Designing a nanobody against an archaeal Roadblock/LAMTOR2 protein

How does a binder grip a surface that offers few large side chains to hold? The site on this target, an archaeal Roadblock/LAMTOR2 domain-containing protein, combines an alanine-rich, largely nonpolar helical face with a loop carrying charged residues. A binder has to cover the nonpolar surface without leaving nearby polar groups buried and unpaired.

Target sequence: MMHMKALKEKLVTALEEMEASDPDIEASAVIRKDGLALASAIKHGDEGLIAAMSAAIYNIGSRAIKELSLGNIQRIMVNGKAGIIVMMGLDDKHILSVVTRPDSNMGLIITELTTTKEKLSKIL

Starting nanobody sequence: QVQLVESGGGLVQAGGSLRLSCAASGSISGAVILGWYRQAPGKQRELVAAIFLDIYELYADSVKGRFTLSRDNAKNTVYLQMNSLKPEDTAVYYCNVAIRRAYWGQGTQVTVSS

This is the structural model for those sequences.
Amino acid sequence: MMHMKALKEKLVTALEEMEASDPDIEASAVIRKDGLALASAIKHGDEGLIAAMSAAIYNIGSRAIKELSLGNIQRIMVNGKAGIIVMMGLDDKHILSVVTRPDSNMGLIITELTTTKEKLSKIL
Amino acid sequence: QVQLVESGGGLVQAGGSLRLSCAASGSISGAVILGWYRQAPGKQRELVAAIFLDIYELYADSVKGRFTLSRDNAKNTVYLQMNSLKPEDTAVYYCNVAIRRAYWGQGTQVTVSS
Repeated sequence: MMHMKALKEKLVTALEEMEASDPDIEASAVIRKDGLALASAIKHGDEGLIAAMSAAIYNIGSRAIKELSLGNIQRIMVNGKAGIIVMMGLDDKHILSVVTRPDSNMGLIITELTTTKEKLSKIL
Repeated sequence: QVQLVESGGGLVQAGGSLRLSCAASGSISGAVILGWYRQAPGKQRELVAAIFLDIYELYADSVKGRFTLSRDNAKNTVYLQMNSLKPEDTAVYYCNVAIRRAYWGQGTQVTVSS
């Protein structure tokens, strides 16, 4: 079992690699569905708030998909005028959350998130 | 800036009850998360009970049916009623309130003797 400090460092490295390869991704975090952040690559903003918001939105969205009999949740996208939040489940306990520029190409963003999900899942 | 002060911890025998309180220095209405987390020595901090956006309540499986989250918005206070306490519940319990940022209290020790 990996030590918690080493786990966080590997997660941060994967997040930083994603942000370096796609500069439209301005912030990212691996978040527990219970509202705590495990790792983040955030230059601006509050890690705790991003974690709480992402967990809240994802849990509610997941319930909505289940209640409407629409299968398993895949991702949530919230578009604001100054940025976009994209949330994707990593496993039954964890969420990948990113903040992107508002004019980002979402197809490319989703591709990058899917690739990073595979890396993060091997670490978790 | 919101200050959080936990109280109500202490030593209790297995099977007993405690009520934790968390007094906030500002309004807790409309918070993204209101709840309680705990950390035992050598363990990760874990969720005990929280409510997200006043809609979604989440309890740790280990406390379901025994613990109840509640609040009094007029007093800006969050409560955790802990019944049927077990030695496994021994931990420092932290209040968490997320509004424009996440706030944590200093923690209150709960010790459950067998």

All structures and binding effects here are computed estimates that only experiments could confirm. Residues are numbered sequentially along each chain, not by an antibody scheme.

At the start, the binder's CDR1 and CDR2 loops cover the target from Ala52 to Arg63, and CDR3 meets target Gly48. Binder framework residues Tyr37, Arg45, Leu47 and Trp104 lie along the target's Arg32 to Leu36 stretch. Each mutant is made from the best design so far and compared with it.

1. Problem: Binder Val32 rests on target Ala52 and Met53, and binder Leu53 on target Ala56 and Ile60. Binder Arg100 and Arg101 graze target Leu49, the latter also Asp46. Do p.Val32Tyr, p.Leu53Phe, p.Arg100Gln and p.Arg101Tyr together compromise recognition of the target? Solution: Yes, predicted recognition is compromised, and the starting design stays. The mutant cannot be placed reliably on the target, so no contact or single substitution can be blamed.

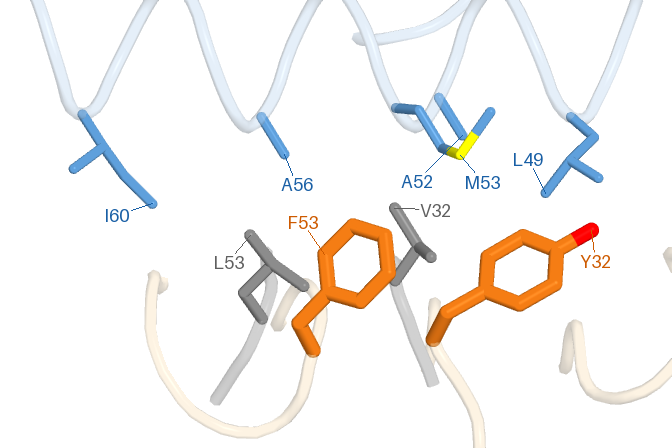
Binder p.Val32Tyr and p.Leu53Phe, with old side chains in gray, new ones in orange, and target Leu49, Ala52, Met53, Ala56 and Ile60 in blue. Dashes in these pictures mark polar contacts in a single prediction; the text counts only contacts that most of the models share.

2. Problem: Binder Arg101 only brushes target Asp46 and Leu49. Does the p.Arg101Ile mutant bind more tightly than the starting design? Solution: No, it is predicted to bind less tightly. Its position on the target is uncertain. Losing a positive charge near the target's acidic Asp46 may matter, but there are no dependable contacts to confirm this.

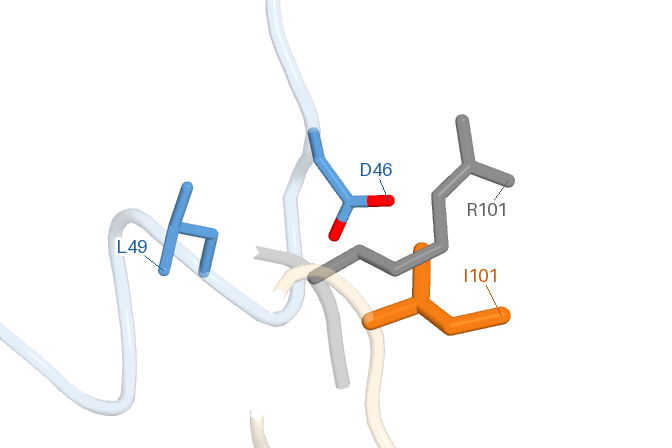
Binder p.Arg101Ile beside target Asp46 and Leu49.

3. Problem: Binder Ile33 sits against target Ala52. Does the p.Ile33Leu mutant still hold onto the target as well as before? Solution: Yes, and even better in the prediction, so Leu33 is carried forward. It still meets target Ala52, while binder Phe52 gains contact with target Gly35 and the backbone of binder Ala102 hydrogen-bonds to target Asp46. Moving the side-chain branch away from the backbone may let neighbouring residues settle closer.

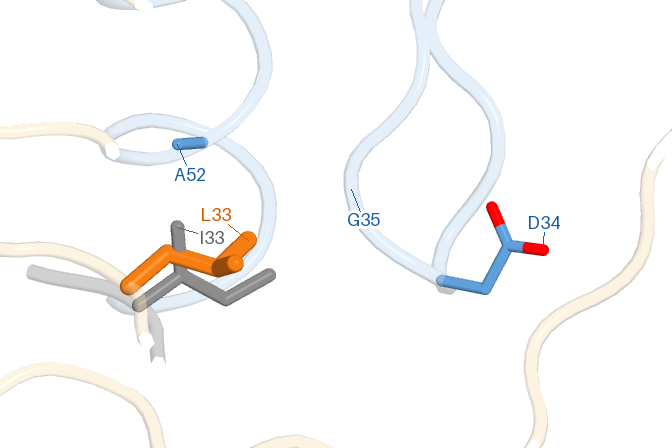
Binder p.Ile33Leu with target Asp34, Gly35 and Ala52.

4. Problem: Binder Ala102 touches target Gly48 and bonds through its backbone to target Asp46. Is binding preserved, improved or reduced following p.Ala102Gln? Solution: Predicted binding is improved, and Gln102 joins Leu33 in the best design so far. The glutamine stays against target Gly48 and hydrogen-bonds to the target backbone at Gly35 and Gly48. Its amide probably suits these glycines, whose backbone has no side chain to shield it. That seems to outweigh losing the bond to target Asp46 and binder Arg101's packing there.

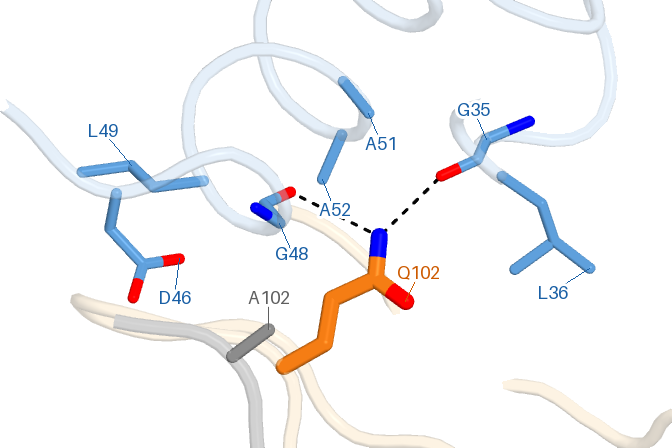
Binder p.Ala102Gln with target Gly35, Leu36, Asp46 and Gly48.

5. Problem: Binder Tyr56 lies across target Asn59, Ile60 and Arg63. Where does the p.Tyr56Phe mutant stand relative to the best design so far? Solution: Behind it in predicted binding. Of those partners, the ring keeps only Asn59. Binder Tyr37 and Phe52 also lose packing against target Asp34, and binder Gln102 loses its bond to target Gly35. In this setting, the hydroxyl may help position the ring.

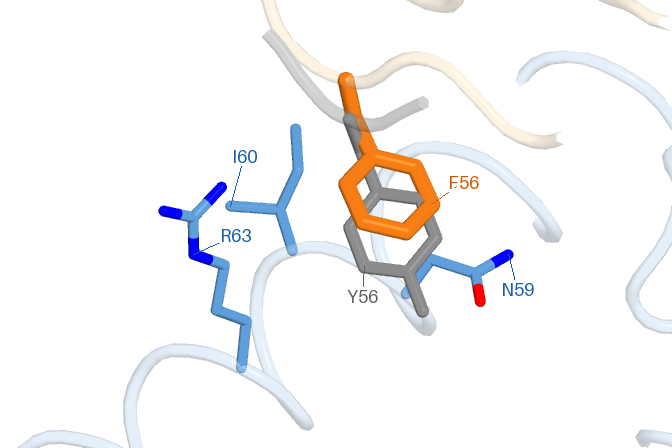
Binder p.Tyr56Phe beside target Asn59, Ile60 and Arg63.

6. Problem: Binder Leu33 contacts target Ala52. Does p.Leu33Trp compromise recognition? Solution: Yes, modelled recognition is severely compromised. Tryptophan spreads over target Asp34, Gly35, Ala52, Ala55 and Ala56, while binder Phe52 trades target Asp34 for Asn59 and Ile60, and binder Tyr56 loses target Asn59. The large indole probably takes space its neighbours need, so its own wider contact comes at their expense.

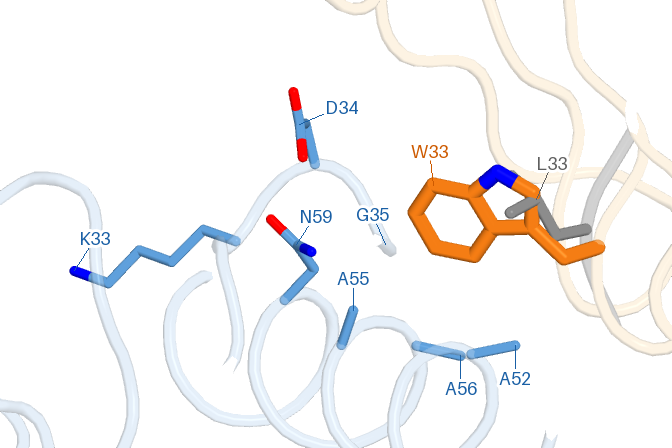
Binder p.Leu33Trp with target Asp34, Gly35, Ala52, Ala55 and Ala56.

7. Problem: Binder Phe52 bridges target Asp34 and Gly35 in the loop and Ala55 and Ala56 in the helix. Does the p.Phe52Tyr mutant bind more tightly than the best design so far? Solution: No, it is predicted to bind about as tightly, and Phe52 stays. Tyrosine hydrogen-bonds to the backbone of target Asp34 and rests on target Asp34 and Ala56, but gives up Gly35 and Ala55. The polar gain may roughly offset the lost packing.

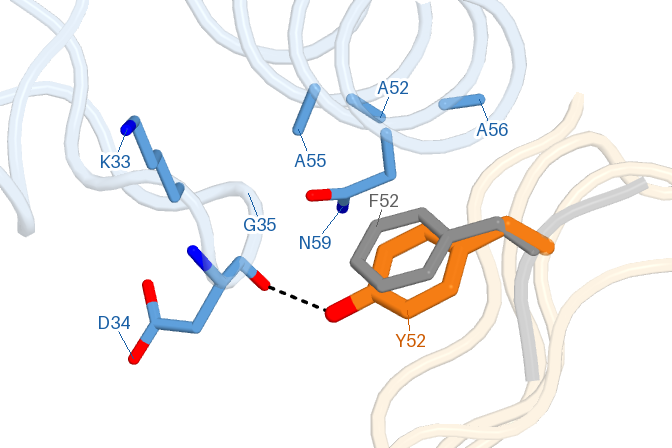
Binder p.Phe52Tyr with target Asp34, Gly35, Ala55 and Ala56.

8. Problem: Binder Phe52 still spans target Asp34, Gly35, Ala55 and Ala56. Does the p.Phe52Trp mutant hold on as well as before? Solution: No, it is expected to hold on far less well. Tryptophan retains only target Asp34 and Ala56, and binder Tyr37 loses its packing against target Asp34. The double ring probably fits poorly, and it lacks the compensating hydrogen bond that tyrosine makes.

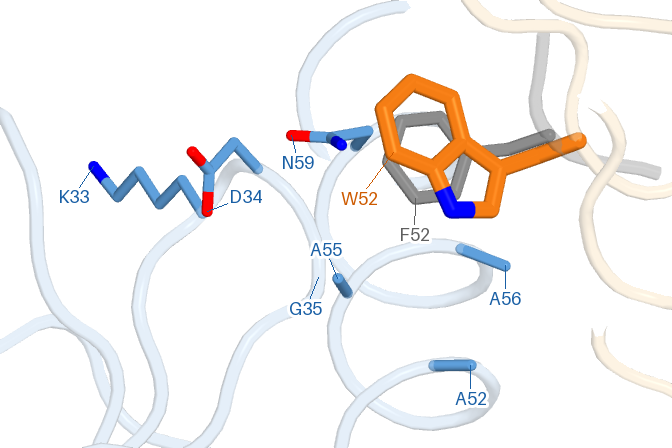
Binder p.Phe52Trp with target Asp34, Gly35, Ala55 and Ala56.

9. Problem: Binder Gln102 hydrogen-bonds to the backbone of target Gly35 and Gly48. Is binding preserved, improved or reduced following p.Gln102Leu? Solution: Computed binding is reduced. Leucine touches target Gly48, and binder Arg101 regains target Asp46, but the hydrogen bonds are gone. Since leucine is of similar bulk, glutamine's advantage likely lies in its polar tip.

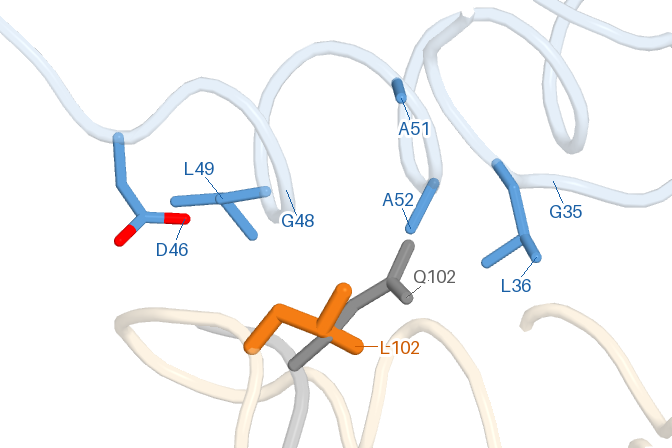
Binder p.Gln102Leu with target Gly35, Asp46 and Gly48.

10. Problem: Binder Leu33 meets target Ala52, and binder Gln102 bonds to target Gly35 and Gly48. Binder Leu58 skims target Lys33, Asp34 and Asn59, as binder Arg100 does target Asp46 and Leu49. Where does a mutant with p.Leu33Arg, p.Leu58Lys, p.Arg100Met and p.Gln102His stand? Solution: Far behind the best design so far in predicted binding. No trustworthy bound arrangement emerges. A charge against the nonpolar helix and the loss of the glutamine amide are plausible costs, but the substitutions cannot be judged separately.

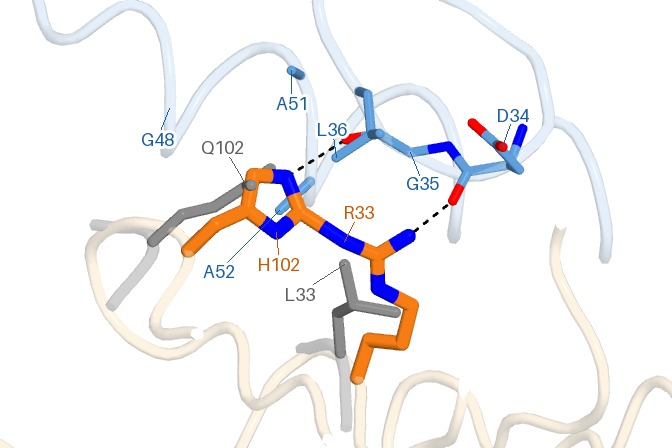
Binder p.Gln102His and p.Leu33Arg with target Asp34, Gly35, Gly48 and Ala52.

11. Problem: The ring of binder Phe52 covers target Asp34, Gly35, Ala55 and Ala56. Does p.Phe52Ala compromise recognition? Solution: Yes, predicted recognition suffers greatly. The remaining methyl group reaches only target Ala56. Binder Leu47 gains a backbone hydrogen bond to target Asp34, but binder Gln102 loses its bond to target Gly48. Alanine appears too short to connect the target's loop and helix.

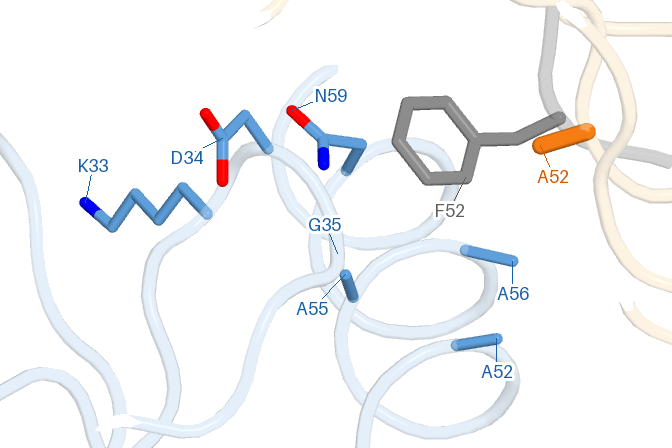
Binder p.Phe52Ala with target Asp34, Gly35, Ala55 and Ala56.

12. Problem: Binder Tyr56 leans on target Asn59, Ile60 and Arg63. Does the p.Tyr56Trp mutant bind more tightly than the best design so far? Solution: No, it is modelled as binding much less tightly. Tryptophan keeps only target Asn59, binder Phe52 loses target Asp34, and binder Gln102 no longer bonds to the target glycines. The bulkier ring may shift how the whole nanobody sits.

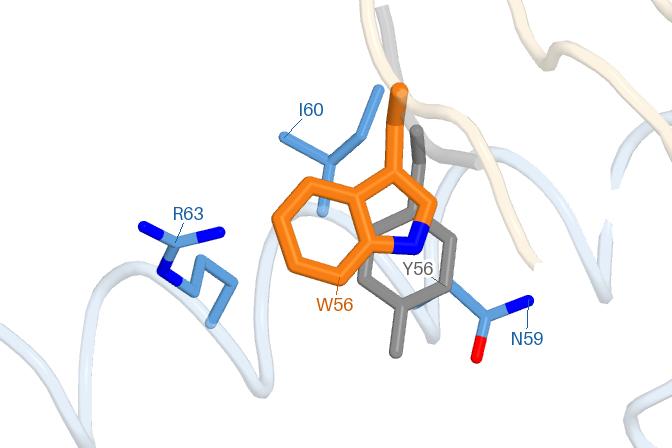
Binder p.Tyr56Trp beside target Asn59, Ile60 and Arg63.

13. Problem: Binder Leu53 now rests on target Ala56. Does the p.Leu53Ile mutant still hold onto the target as well as before? Solution: No, its predicted hold is much weaker. Isoleucine contacts target Ile60 instead, binder Tyr56 loses target Arg63, and binder Tyr37 and Phe52 lose packing against target Asp34. The isomers are equal in size, so branching next to the backbone is the likely difficulty.

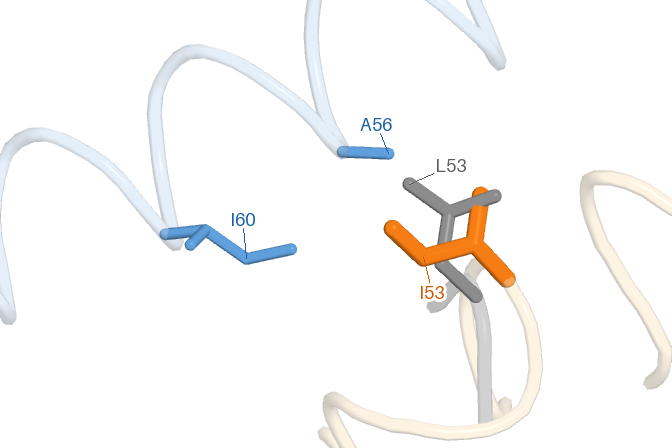
Binder p.Leu53Ile beside target Ala56 and Ile60.

14. Problem: Binder Phe52 lies against target Asp34, Gly35, Ala55 and Ala56. Is binding preserved, improved or reduced following p.Phe52Gly? Solution: Predicted binding is sharply reduced. Glycine makes no lasting contact with the target, and binder Tyr56 exchanges target Arg63 for Ala56. Removing the ring probably leaves a gap, as with alanine, and may also loosen CDR2.

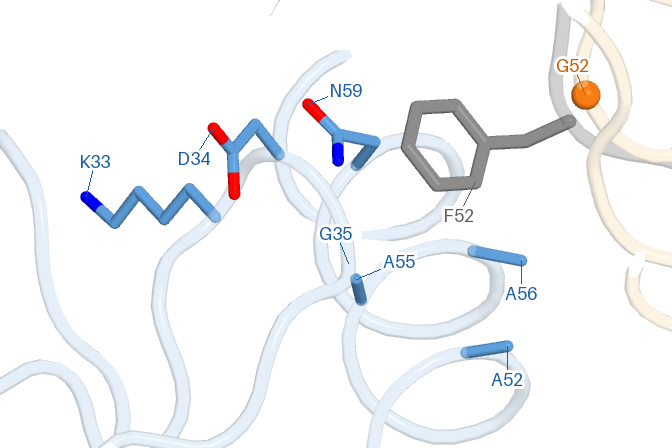
Binder p.Phe52Gly with target Asp34, Gly35, Ala55 and Ala56.

15. Problem: Binder Leu33 and Leu53 touch target Ala52 and Ala56, respectively. Binder Asn96 has no consistent target partner, and binder Arg100 grazes target Asp46 and Leu49. Where does a mutant with p.Leu33Thr, p.Leu53Met, p.Asn96Leu and p.Arg100Leu stand? Solution: Far behind the best design so far in computed binding. Threonine hardly reaches target Ala52, methionine meets target Ala56 and Ile57, and the new leucines add no contacts. Binder Phe52 also loses target Asp34. Thinner packing at binder position 33 may contribute, though its effect is not isolated.

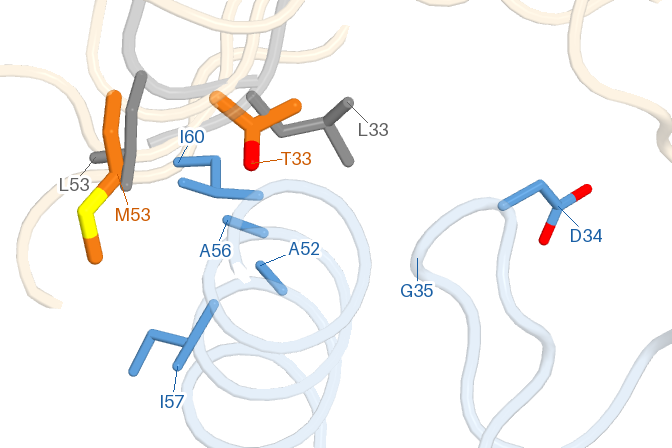
Binder p.Leu53Met and p.Leu33Thr with target Ala52, Ala56 and Ile57.

16. Problem: Binder Tyr56 contacts target Asn59, Ile60 and Arg63. Does p.Tyr56Leu compromise recognition? Solution: Yes, recognition is compromised in the prediction. Leucine keeps target Asn59 and Ile60 but misses Arg63. Despite gains elsewhere, such as binder Val32 reaching target Leu49, packing around target Asp34 thins and binder Gln102 loses its bond to target Gly35. A shorter, branched side chain may support this edge less well than tyrosine does.

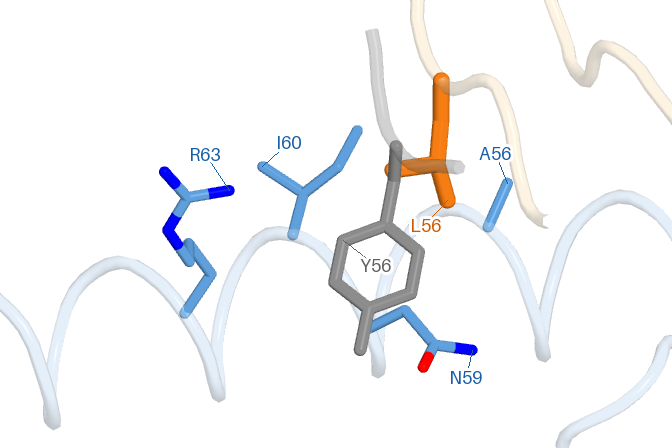
Binder p.Tyr56Leu beside target Asn59, Ile60 and Arg63.

17. Problem: Binder Phe52 covers target Asp34, Gly35, Ala55 and Ala56, and binder Tyr56 covers target Asn59, Ile60 and Arg63. Binder Ile55 and Ile99 lightly brush target Ile60 and Leu49, respectively. Does a mutant with p.Phe52Tyr, p.Ile55Leu, p.Tyr56Phe and p.Ile99Leu bind more tightly than the best design so far? Solution: Yes, it is predicted to bind more tightly, and all four substitutions are carried forward. Binder Tyr52 hydrogen-bonds to the backbone of target Asp34 and touches target Asp34 and Ala56. Binder Phe56 lies on target Ala56, Asn59 and Ile60, while both leucines remain peripheral. Alone, p.Phe52Tyr is about neutral and p.Tyr56Phe is unfavorable, so the rings may accommodate each other, or the leucines may help indirectly.

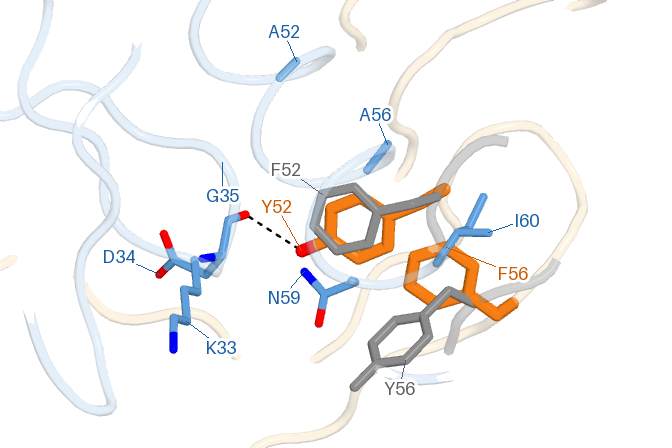
Binder p.Phe52Tyr and p.Tyr56Phe with target Asp34, Ala56, Asn59 and Ile60.

18. Problem: Binder Val32 nestles against target Ala52 and Met53. Does the p.Val32Met mutant still hold on as well as before? Solution: No, it is expected to hold on far less well, and Val32 stays. Methionine keeps target Met53 but swaps Ala52 for Leu49, and binder Tyr37 loses packing against target Asp34. Compact valine probably allows a closer approach to the helix.

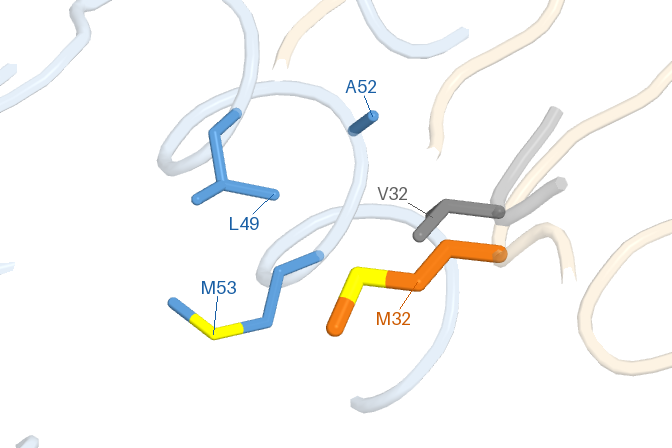
Binder p.Val32Met with target Leu49, Ala52 and Met53.

The best design overall is mutant 17, which carries p.Ile33Leu, p.Phe52Tyr, p.Ile55Leu, p.Tyr56Phe, p.Ile99Leu and p.Ala102Gln. Its predicted binding is far better than that of the starting design, and its interface is modelled with confidence.

Final nanobody sequence: QVQLVESGGGLVQAGGSLRLSCAASGSISGAVLLGWYRQAPGKQRELVAAIYLDLFELYADSVKGRFTLSRDNAKNTVYLQMNSLKPEDTAVYYCNVALRRQYWGQGTQVTVSS

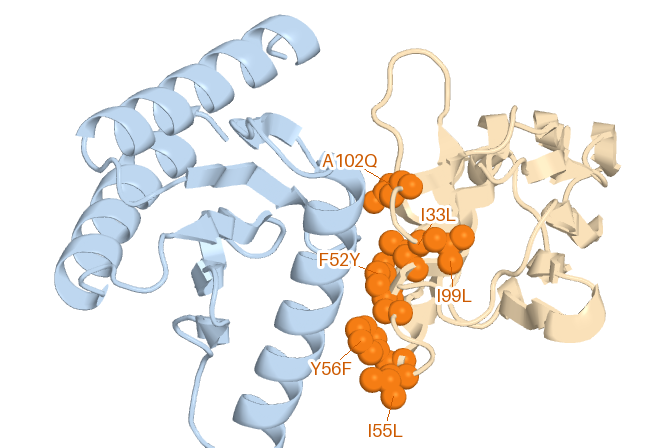
The whole final complex, with the target in pale blue, the binder in pale orange and side chains that differ from the start as orange spheres.

What does this target want from a binder? Against target Ala52, Met53 and Ala56, the predictions favor aliphatic side chains of particular shapes: binder Val32, Leu33 and Leu53. They favor a single aromatic ring at binder position 52, between target Asp34 and Ala56, and another at binder position 56, over target Asn59 and Ile60. Binder Tyr52 with Phe56 does best in the company of Leu55 and Leu99, whereas tyrosine is preferred at 56 when that position alone is varied.

The favored polar contacts largely engage the target's backbone, with binder Gln102 bonding to target Gly35 and Gly48, and binder Tyr37 and Tyr52 to target Asp34. Binder Gln44, Arg45, Leu47 and Trp104 complete the modelled interface, although no framework contact is tested by substitution.

The predictions argue against tryptophan at binder positions 33, 52 and 56, alanine or glycine at 52, methionine at 32, isoleucine at 53 or 101, and leucine at 56 or 102. Overall, they favor side chains that fit closely without displacing their neighbours, with polar tips placed where the target's backbone can pair with them.